# Fitting a minibinder to an LprI family protein

We began with a helical minibinder of 76 residues, its first helix lying across a helical face of the target, a lysozyme inhibitor LprI family protein from Sphingomonadaceae. The structures here were computed, so every effect on binding is a prediction rather than a measurement.

The target: MAAFGLAGSALADSTSSRASPCWSKGGTFHIVECFSKVGAQSDVELNSLYRKITRVLGPEDLRQLQNSERLWVAYRDATCKAEKSLWNGGTGGNPAYLACVDDETQHRLDYLQTTYRLRLQKLEL

The starting design: DFELFYILRKFQDYVIYGMPIDEEELEELIEAFFGIDDEEREEFIEALEELAEEYPDNEDFQDFYARYMRKIRKRK

Predicted structure:
């Protein structure tokens, strides 16, 4: 069910993947599946927000944002690979990686919503 | 599945954020496609086609997408 973790647990734990109800799924396969679906939804939200922001920025601000997002993607991947490596190939590595990516994506989403709030309000007018 | 979403995210990062994918990473993405099962391959192809349809004017991505699809078909 697409909203299984978001509706019941997201009200309490949506700000951190460490507290995610995905960890309560029975077994690594189900935990990975849970984080993958949450991550797909978070990706859609971030990508949608990013596109809205890029439509309202002037050329210089757009170049700065595009550069920051590329660096952020590289940071996210490196950070979450480093976290996964702490598992030394153990079965917790993949869920840890996906949880890390989900958490970083949510943090980036919050950052962009806050930082570009006033620019986004122009779309509502 | 981990690999399905991992591969798809790489294409999304390319088309949305302009993240470069070199030849070594391209080969890794081809290997990853063959590492998932048939049901996941079908799901990935559908999602990738939808992504390509969403960005029809991104010529660099369209060229990359066509190249990737050609390589996975050739390897079959």
């Amino acid at each position: 069910m697409a909203a299984f973790g978001l509706a019941g647990s997201a009200l309490a734990d949506s700000t951190s993947s460490r507290a995610s109800p995905c960890w309560s799924k029975g077994g690594t396969f189900h935990i990975v599946e849970c984080f993958s679906k949450v991550g797909a939804q978070s990706d859609v939200e971030l990508n949608s927000l990013y596109r809205k922001i890029t439509r309202v920025l002037g050329p210089e601000d757009l170049r700065q944002l595009q550069n920051s997002e590329r660096l952020w993607v590289a940071y996210r991947d490196a950070t979450c690979k480093a976290e996964k490596s702490l598992w030394n190939g153990g079965t917790g590595g993949n869920p840890a990686y996906l949880a890390c990516v989900d958490d970083e994506t949510q943090h980036r989403l919050d950052y962009l919503q806050t930082t570009y709030r006033l620019r986004l309000q122009k779309l509502e007018l | 599945d981990f690999e399905l979403f991992y591969i798809l995210r790489k294409f999304q990062d390319y088309v949305i954020y302009g993240m470069p994918i070199d030849e070594e990473e391209l080969e890794e993405l081809i290997e990853a496609f063959f590492g998932i099962d048939d049901e996941e391959r079908e799901e990935f192809i559908e999602a990738l086609e939808e992504l390509a349809e969403e960005y029809p004017d991104n010529e660099d991505f369209q060229d990359f997408y066509a190249r990737y699809m050609r390589k996975i078909r050739k390897r079959k």

Let's walk along that first helix. The binder's Phe2, Phe5 and Tyr6 covered a target patch formed by Ser36, Ala40, Asn94, Tyr97 and Leu98. Its Arg9, Lys10 and Asp13 made salt bridges to target Asp43, Asp77 and Arg76, respectively. Farther along, binder Ile16, Tyr17 and Met19 lay on the surface around target Tyr50 and Val73, while binder Glu54 and Tyr55, at the end of the third helix, reached target Arg51.

Each variant carried substitutions in the binder and was compared with its parent, the best design up to that point.

## 1. Positions 2 and 9

With Phe2→His and Arg9→Glu, computed binding went down sharply, and no reliable placement on the target emerged. Phe2 had rested against target Asn94, Tyr97 and Leu98, and histidine offered a more polar ring. Glutamate would have faced the like charge of target Asp43. Either change could have been responsible.

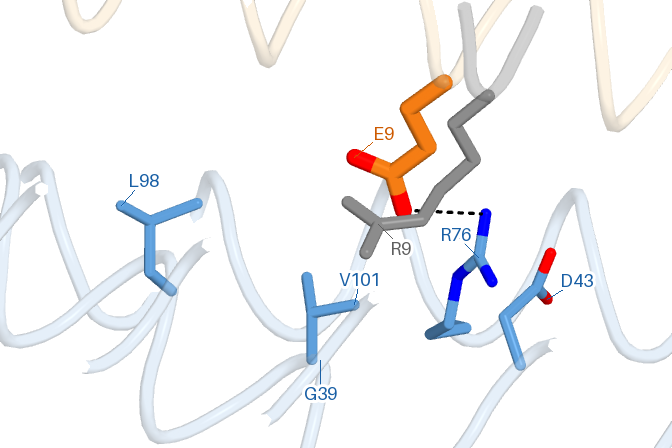
Arg9→Glu near target Asp43 and Arg76, with the old side chain gray, the new one orange and target residues blue. The close-ups each come from a single predicted structure, whose polar contacts are dashed; a bond that most other predictions lack is treated as absent in the text.

## 2. Positions 10 and 54

Lys10→Arg with Glu54→Asp gave a far poorer predicted binder, whose position was uncertain. Both substitutions preserved charge, so the original salt bridges to target Asp77 and Arg51 may also have depended on side-chain length and shape.

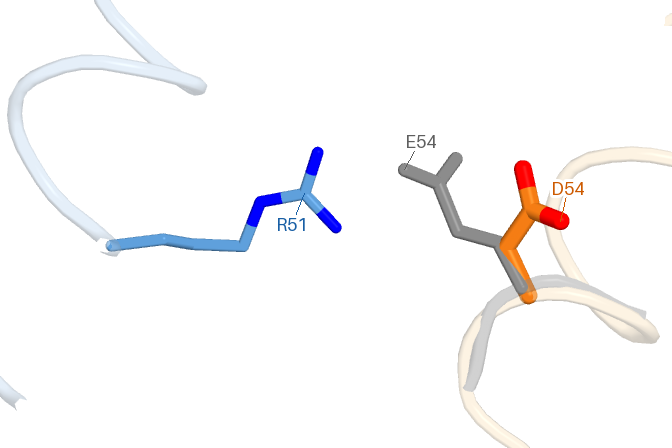
Glu54→Asp beside target Arg51, with the variant laid onto the parent's pose.

## 3. Positions 9 and 17

Arg9→Phe and Tyr17→Met were predicted to diminish binding greatly, leaving no dependable complex. Tyr17 had hydrogen-bonded to target Asn47 and lain against target Tyr50, Glu69 and Val73. Methionine lacked both its hydroxyl and its ring, and phenylalanine may have been too bulky at position 9.

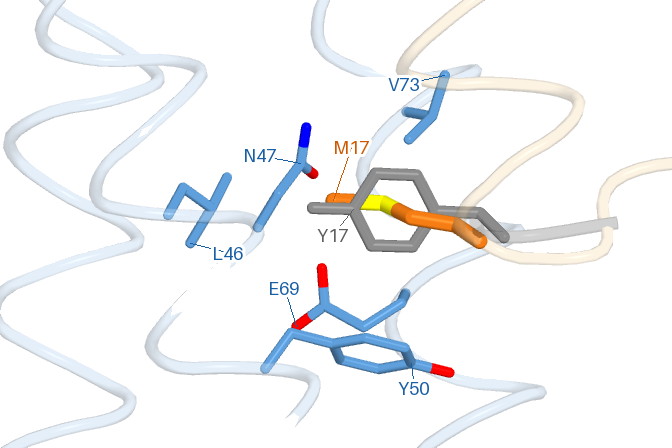
Tyr17→Met among target Asn47, Tyr50, Glu69 and Val73.

## 4. Positions 1 and 9

After Asp1→Ser and Arg9→Leu, computed binding went up, and this variant became the parent. Notice that Arg9, while bridging to target Asp43, had also sat near the positive target Arg76. Leucine gave up the bridge but kept contact with that arginine, plausibly relieving repulsion. Binder Phe5 also gained contact with target Gly39 and Val101. Position 1 only grazed the target before and after, though serine's share could not be separated out.

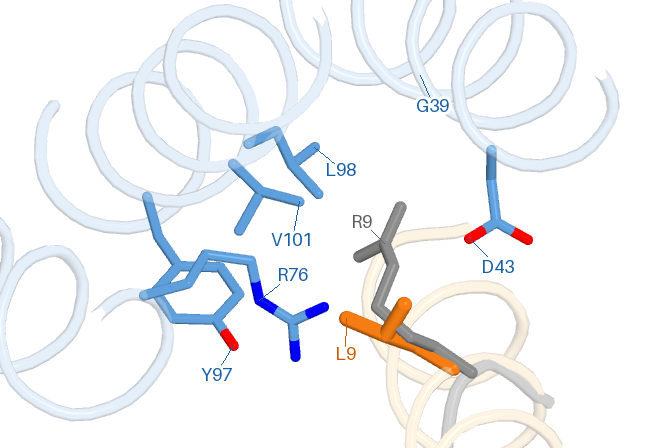
Arg9→Leu with target Asp43, Arg76 and Val101.

## 5. Positions 5 and 9

Phe5→Tyr together with Leu9→Trp made a much poorer predicted binder, with no trustworthy placement. In the parent, Phe5 had fitted against target Ser36, Gly39, Leu98 and Val101, and Leu9 against target Arg76. Enlarging side chains a helical turn apart may have crowded this stretch.

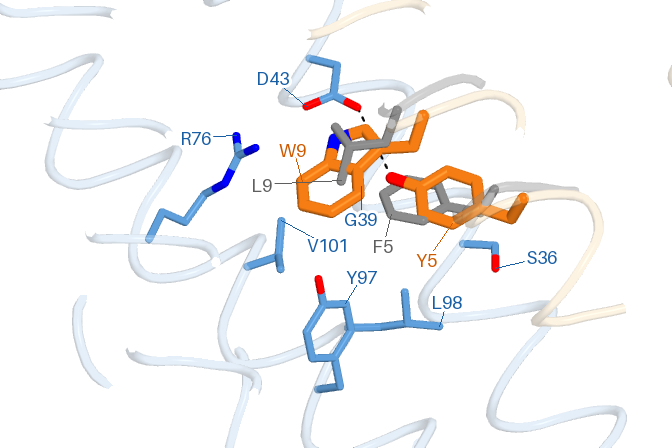
Phe5→Tyr and Leu9→Trp near target Ser36, Asp43, Arg76 and Leu98.

## 6. Positions 19 and 54

With Met19→Asn and Glu54→Trp, computed binding went down. Methionine had spread across target Arg70, Val73 and Ala74, of which the shorter, polar asparagine reached only Val73. Tryptophan found no steady partner where glutamate had brushed target Arg51. A new hydrogen bond from binder Tyr6 to target Lys81 apparently did not compensate.

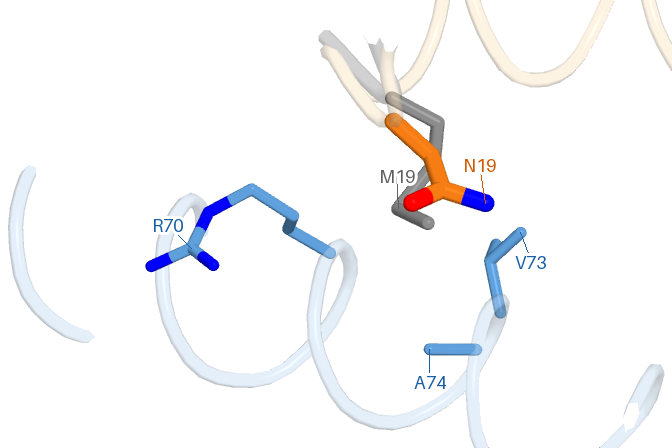
Met19→Asn beside target Arg70, Val73 and Ala74.

## 7. Positions 5 and 43

Phe5→Tyr and Glu43→Gln were predicted to boost binding, and both were carried forward. Tyrosine lost contact with target Val101 but reached target Ala40 and Asp43, hydrogen-bonding to the latter. Binder position 43 had no steady contact in either form, making the new hydroxyl the likelier explanation. In hindsight, that pointed to Trp9 as the trouble in variant 5.

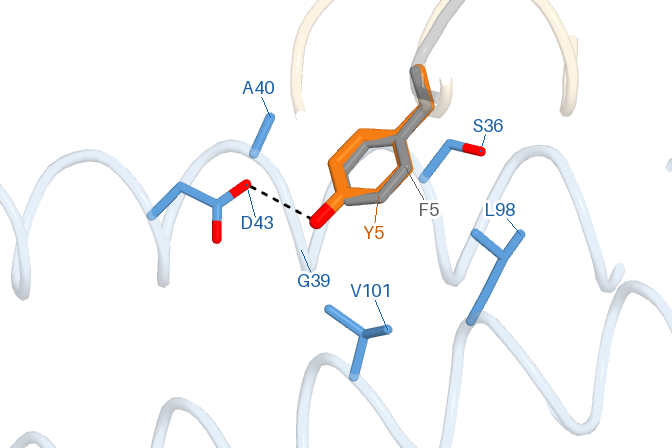
Phe5→Tyr among target Ser36, Ala40, Asp43 and Leu98.

## 8. Positions 2 and 5

Phe2→Trp with Tyr5→Arg sent computed binding far down. Tryptophan kept the same target partners, and arginine even made a salt bridge to target Asp43 and a hydrogen bond to the backbone of target Gly39. Tyrosine's snug fit against target Ala40 and Asp43 was gone, but the contacts did not fully explain so large a drop.

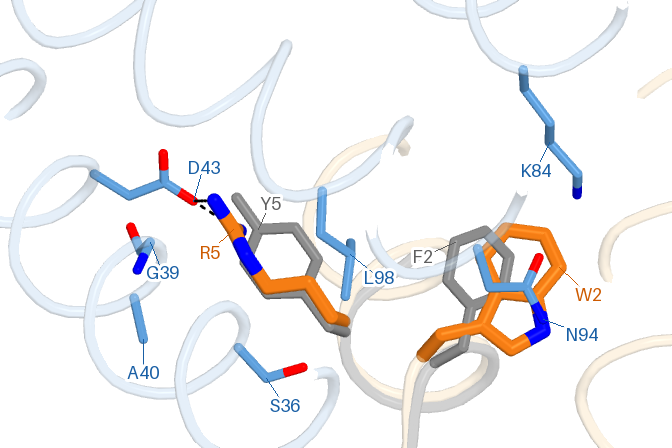
Tyr5→Arg and Phe2→Trp with target Gly39, Asp43, Asn94 and Leu98.

## 9. Positions 2 and 13

Combining Phe2→Trp with Asp13→Pro produced a far poorer predicted binder that could not be placed reliably. Proline removed the charge that had paired with target Arg76 and, lacking a backbone amide hydrogen, probably disturbed the helix. Tryptophan may have added to the cost.

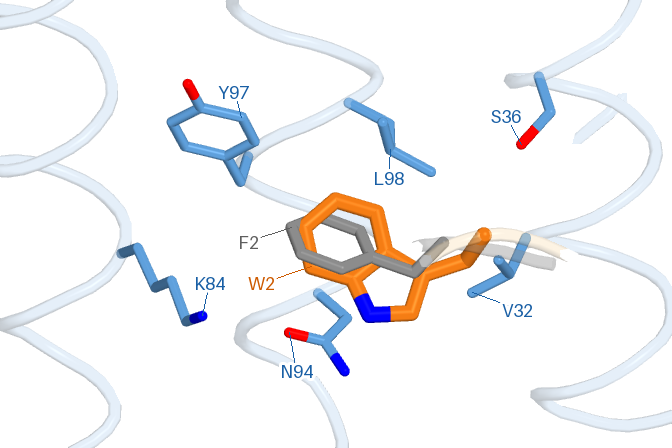
Phe2→Trp near target Asn94, Tyr97 and Leu98.

## 10. Positions 9 and 16

Leu9→Glu and Ile16→Glu were predicted to diminish binding severely, and the arrangement became uncertain. Leucine had leaned on target Arg76, and isoleucine on target Asn47 and Tyr50. Burying carboxylates there was probably costly, especially near target Asp43.

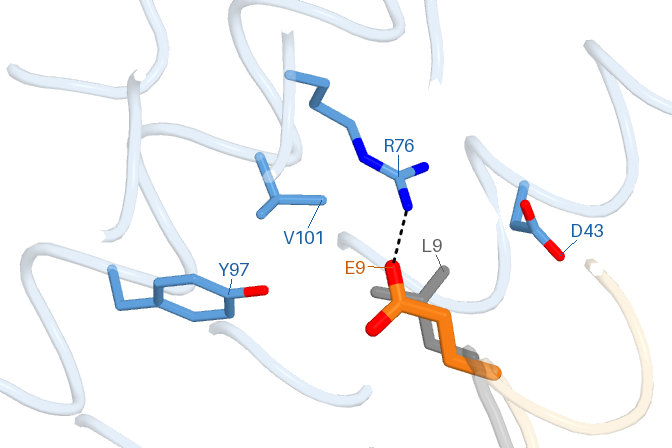
Leu9→Glu with target Asp43, Arg76, Tyr97 and Val101.

## 11. Positions 2 and 6

With Phe2→Asn and Tyr6→Phe, computed binding went down steeply, without a convincing complex. Both original rings had touched target Tyr97. Position 6 stayed aromatic, so losing the ring at position 2 seemed the likelier cause, although the missing hydroxyl could also have mattered.

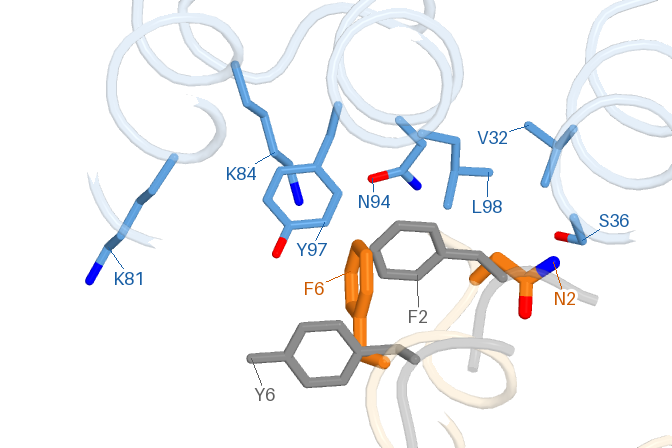
Phe2→Asn and Tyr6→Phe near target Lys81, Asn94, Tyr97 and Leu98.

## 12. Positions 13 and 55

The variant carrying Asp13→Asn and Tyr55→Met was a much poorer predicted binder, with no settled position. Asparagine kept roughly aspartate's shape but could not form its salt bridge to target Arg76. Methionine also removed the hydrogen-bonding tyrosine beside target Arg51, so the cause stayed open.

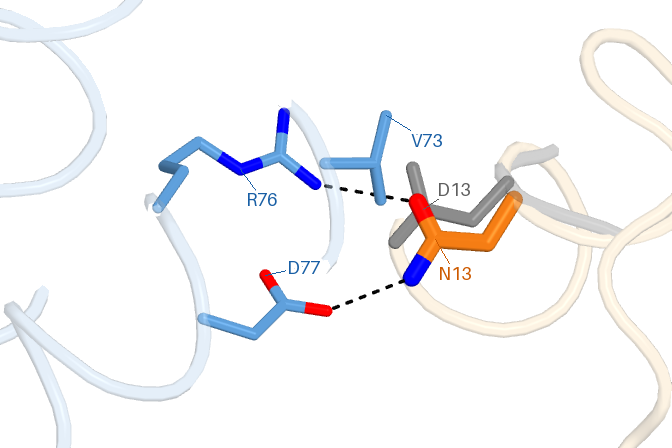
Asp13→Asn beside target Val73, Arg76 and Asp77.

## 13. Positions 13 and 19

Asp13→Val and Met19→Gln were predicted to diminish binding heavily, and no credible placement remained. Valine had no charge to offer target Arg76, while glutamine brought a polar amide to where methionine had covered target Val73 and Ala74. Both were plausible mismatches.

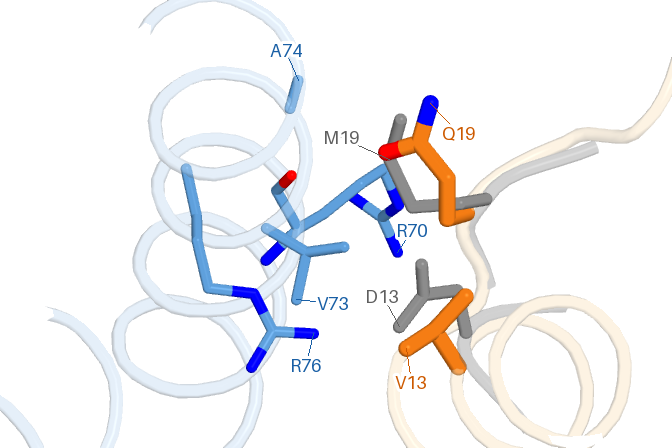
Met19→Gln and Asp13→Val with target Arg70, Val73, Ala74 and Arg76.

## 14. Positions 10 and 54

Following Lys10→Glu and Glu54→Asp, computed binding went far down. Here we could follow the contacts. At position 10, the salt bridge to target Asp77 became a meeting of negative charges. At position 54, the shorter aspartate lost the bridge to target Arg51, presumably for lack of reach.

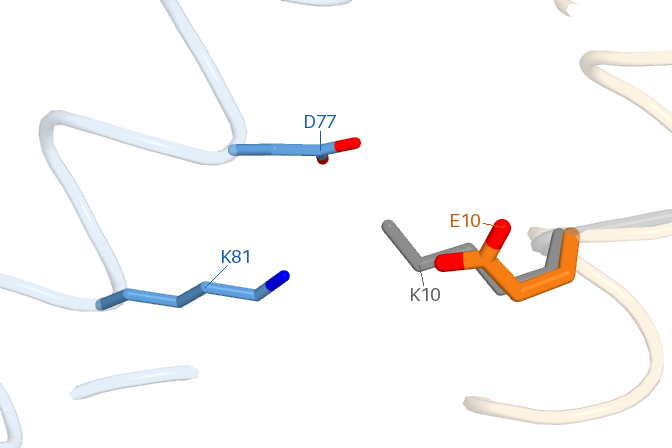
Lys10→Glu near target Asp77 and Lys81.

## 15. Positions 2 and 10

Phe2→Val plus Lys10→Asn yielded a far poorer predicted binder, its placement unresolved. Valine was hydrophobic but probably too small to span target Asn94, Tyr97 and Leu98, and neutral asparagine could not replace the salt bridge to target Asp77.

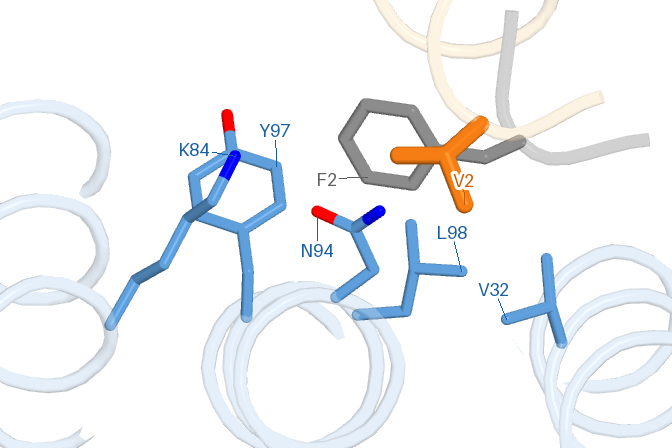
Phe2→Val among target Asn94, Tyr97 and Leu98.

## 16. Positions 12 and 54

Gln12→Glu and Glu54→Lys drove computed binding sharply down. Glu12 hydrogen-bonded to target Asn47 but set a negative charge beside target Asp43, and binder Tyr5 lost its hydrogen bond to that aspartate. Lys54 merely skimmed target Arg51, with the salt bridge gone. Both new charges seemed ill suited to their neighbors.

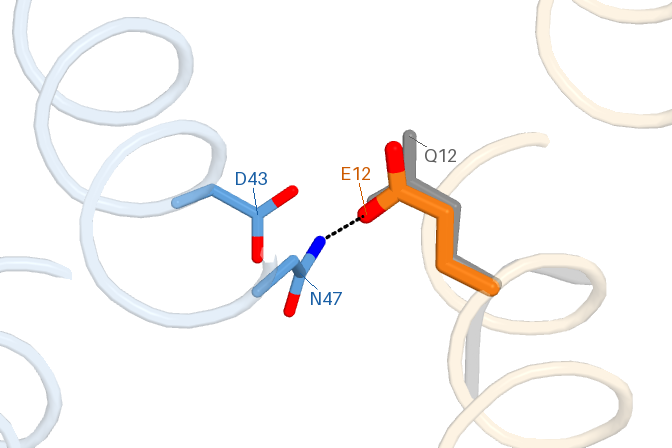
Gln12→Glu beside target Asp43 and Asn47.

## 17. Positions 55 and 64

Tyr55→Phe with Phe64→Leu gave a better predicted binder, which became the parent. Phe55 rested against target Arg51, where tyrosine had made a hydrogen bond, suggesting that the ring was enough. Position 64, in the fourth helix, had no steady target contact either way but might have affected the binder's own packing. The contacts did not settle which change helped.

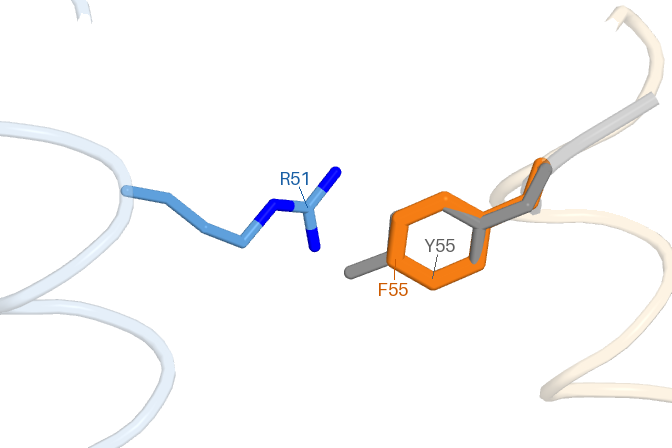
Tyr55→Phe next to target Arg51.

## 18. Positions 5 and 6

Tyr5→Ser and Tyr6→Asp were predicted to diminish binding greatly. Serine only grazed target Leu98, aspartate scarcely reached target Tyr97, and the hydrogen bond to target Asp43 disappeared. The binder shifted, also losing hydrogen bonds to target Glu33 and Asn47. The rings had probably helped seat the whole helix.

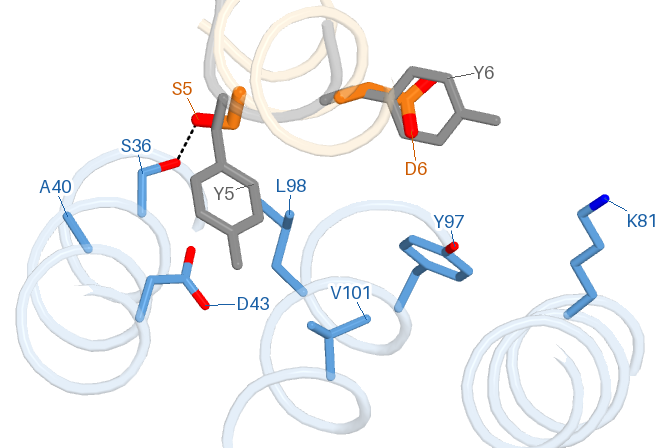
Tyr5→Ser and Tyr6→Asp with target Asp43, Tyr97 and Leu98.

## 19. Positions 11 and 13

With Phe11→Arg and Asp13→Asn, computed binding went down steeply, and the complex was poorly defined. Once again, the charge facing target Arg76 had been removed. Phe11 had made no steady target contact, but arginine there could have unsettled the binder's fold.

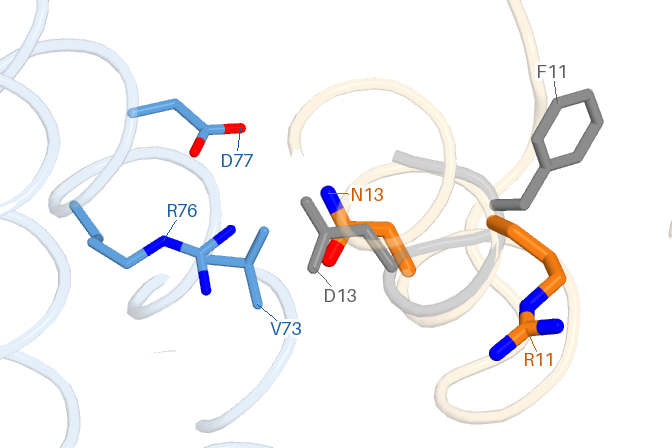
Asp13→Asn and Phe11→Arg with target Val73, Arg76 and Asp77.

## What this target wants

The best design was variant 17, a far better predicted binder than the start, with a confidently modelled interface. It carried Asp1→Ser, Phe5→Tyr, Arg9→Leu, Glu43→Gln, Tyr55→Phe and Phe64→Leu.

Its sequence: SFELYYILLKFQDYVIYGMPIDEEELEELIEAFFGIDDEEREQFIEALEELAEEFPDNEDFQDLYARYMRKIRKRK

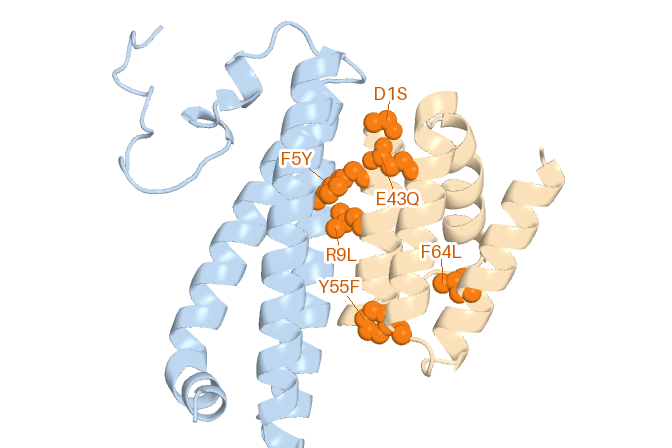
The final complex, with the target pale blue, the binder pale orange and side chains that differ from the start as orange spheres.

So what should we take away? Substitutions came in pairs, which makes each preference an inference, but the predictions favored an interface carried by the binder's first helix. At one end, they favored aromatic rings: phenylalanine at position 2 and tyrosine at 6 over the target's Tyr97 patch, and tyrosine at 5 hydrogen-bonding to target Asp43. In the middle, they favored a moderate, uncharged leucine at 9, with lysine at 10 facing target Asp77 and aspartate at 13 facing target Arg76.

Beyond those, the best design kept Ile16, Tyr17 and Met19 as largely hydrophobic cover around target Tyr50 and Val73. Beside target Arg51, the predictions favored glutamate's reach at binder position 54 and a ring at 55.

They argued against acids near target Asp43 or in place of binder Lys10, bulky rings at position 9, smaller side chains in the aromatic cluster, and any loss of the negative charge at position 13.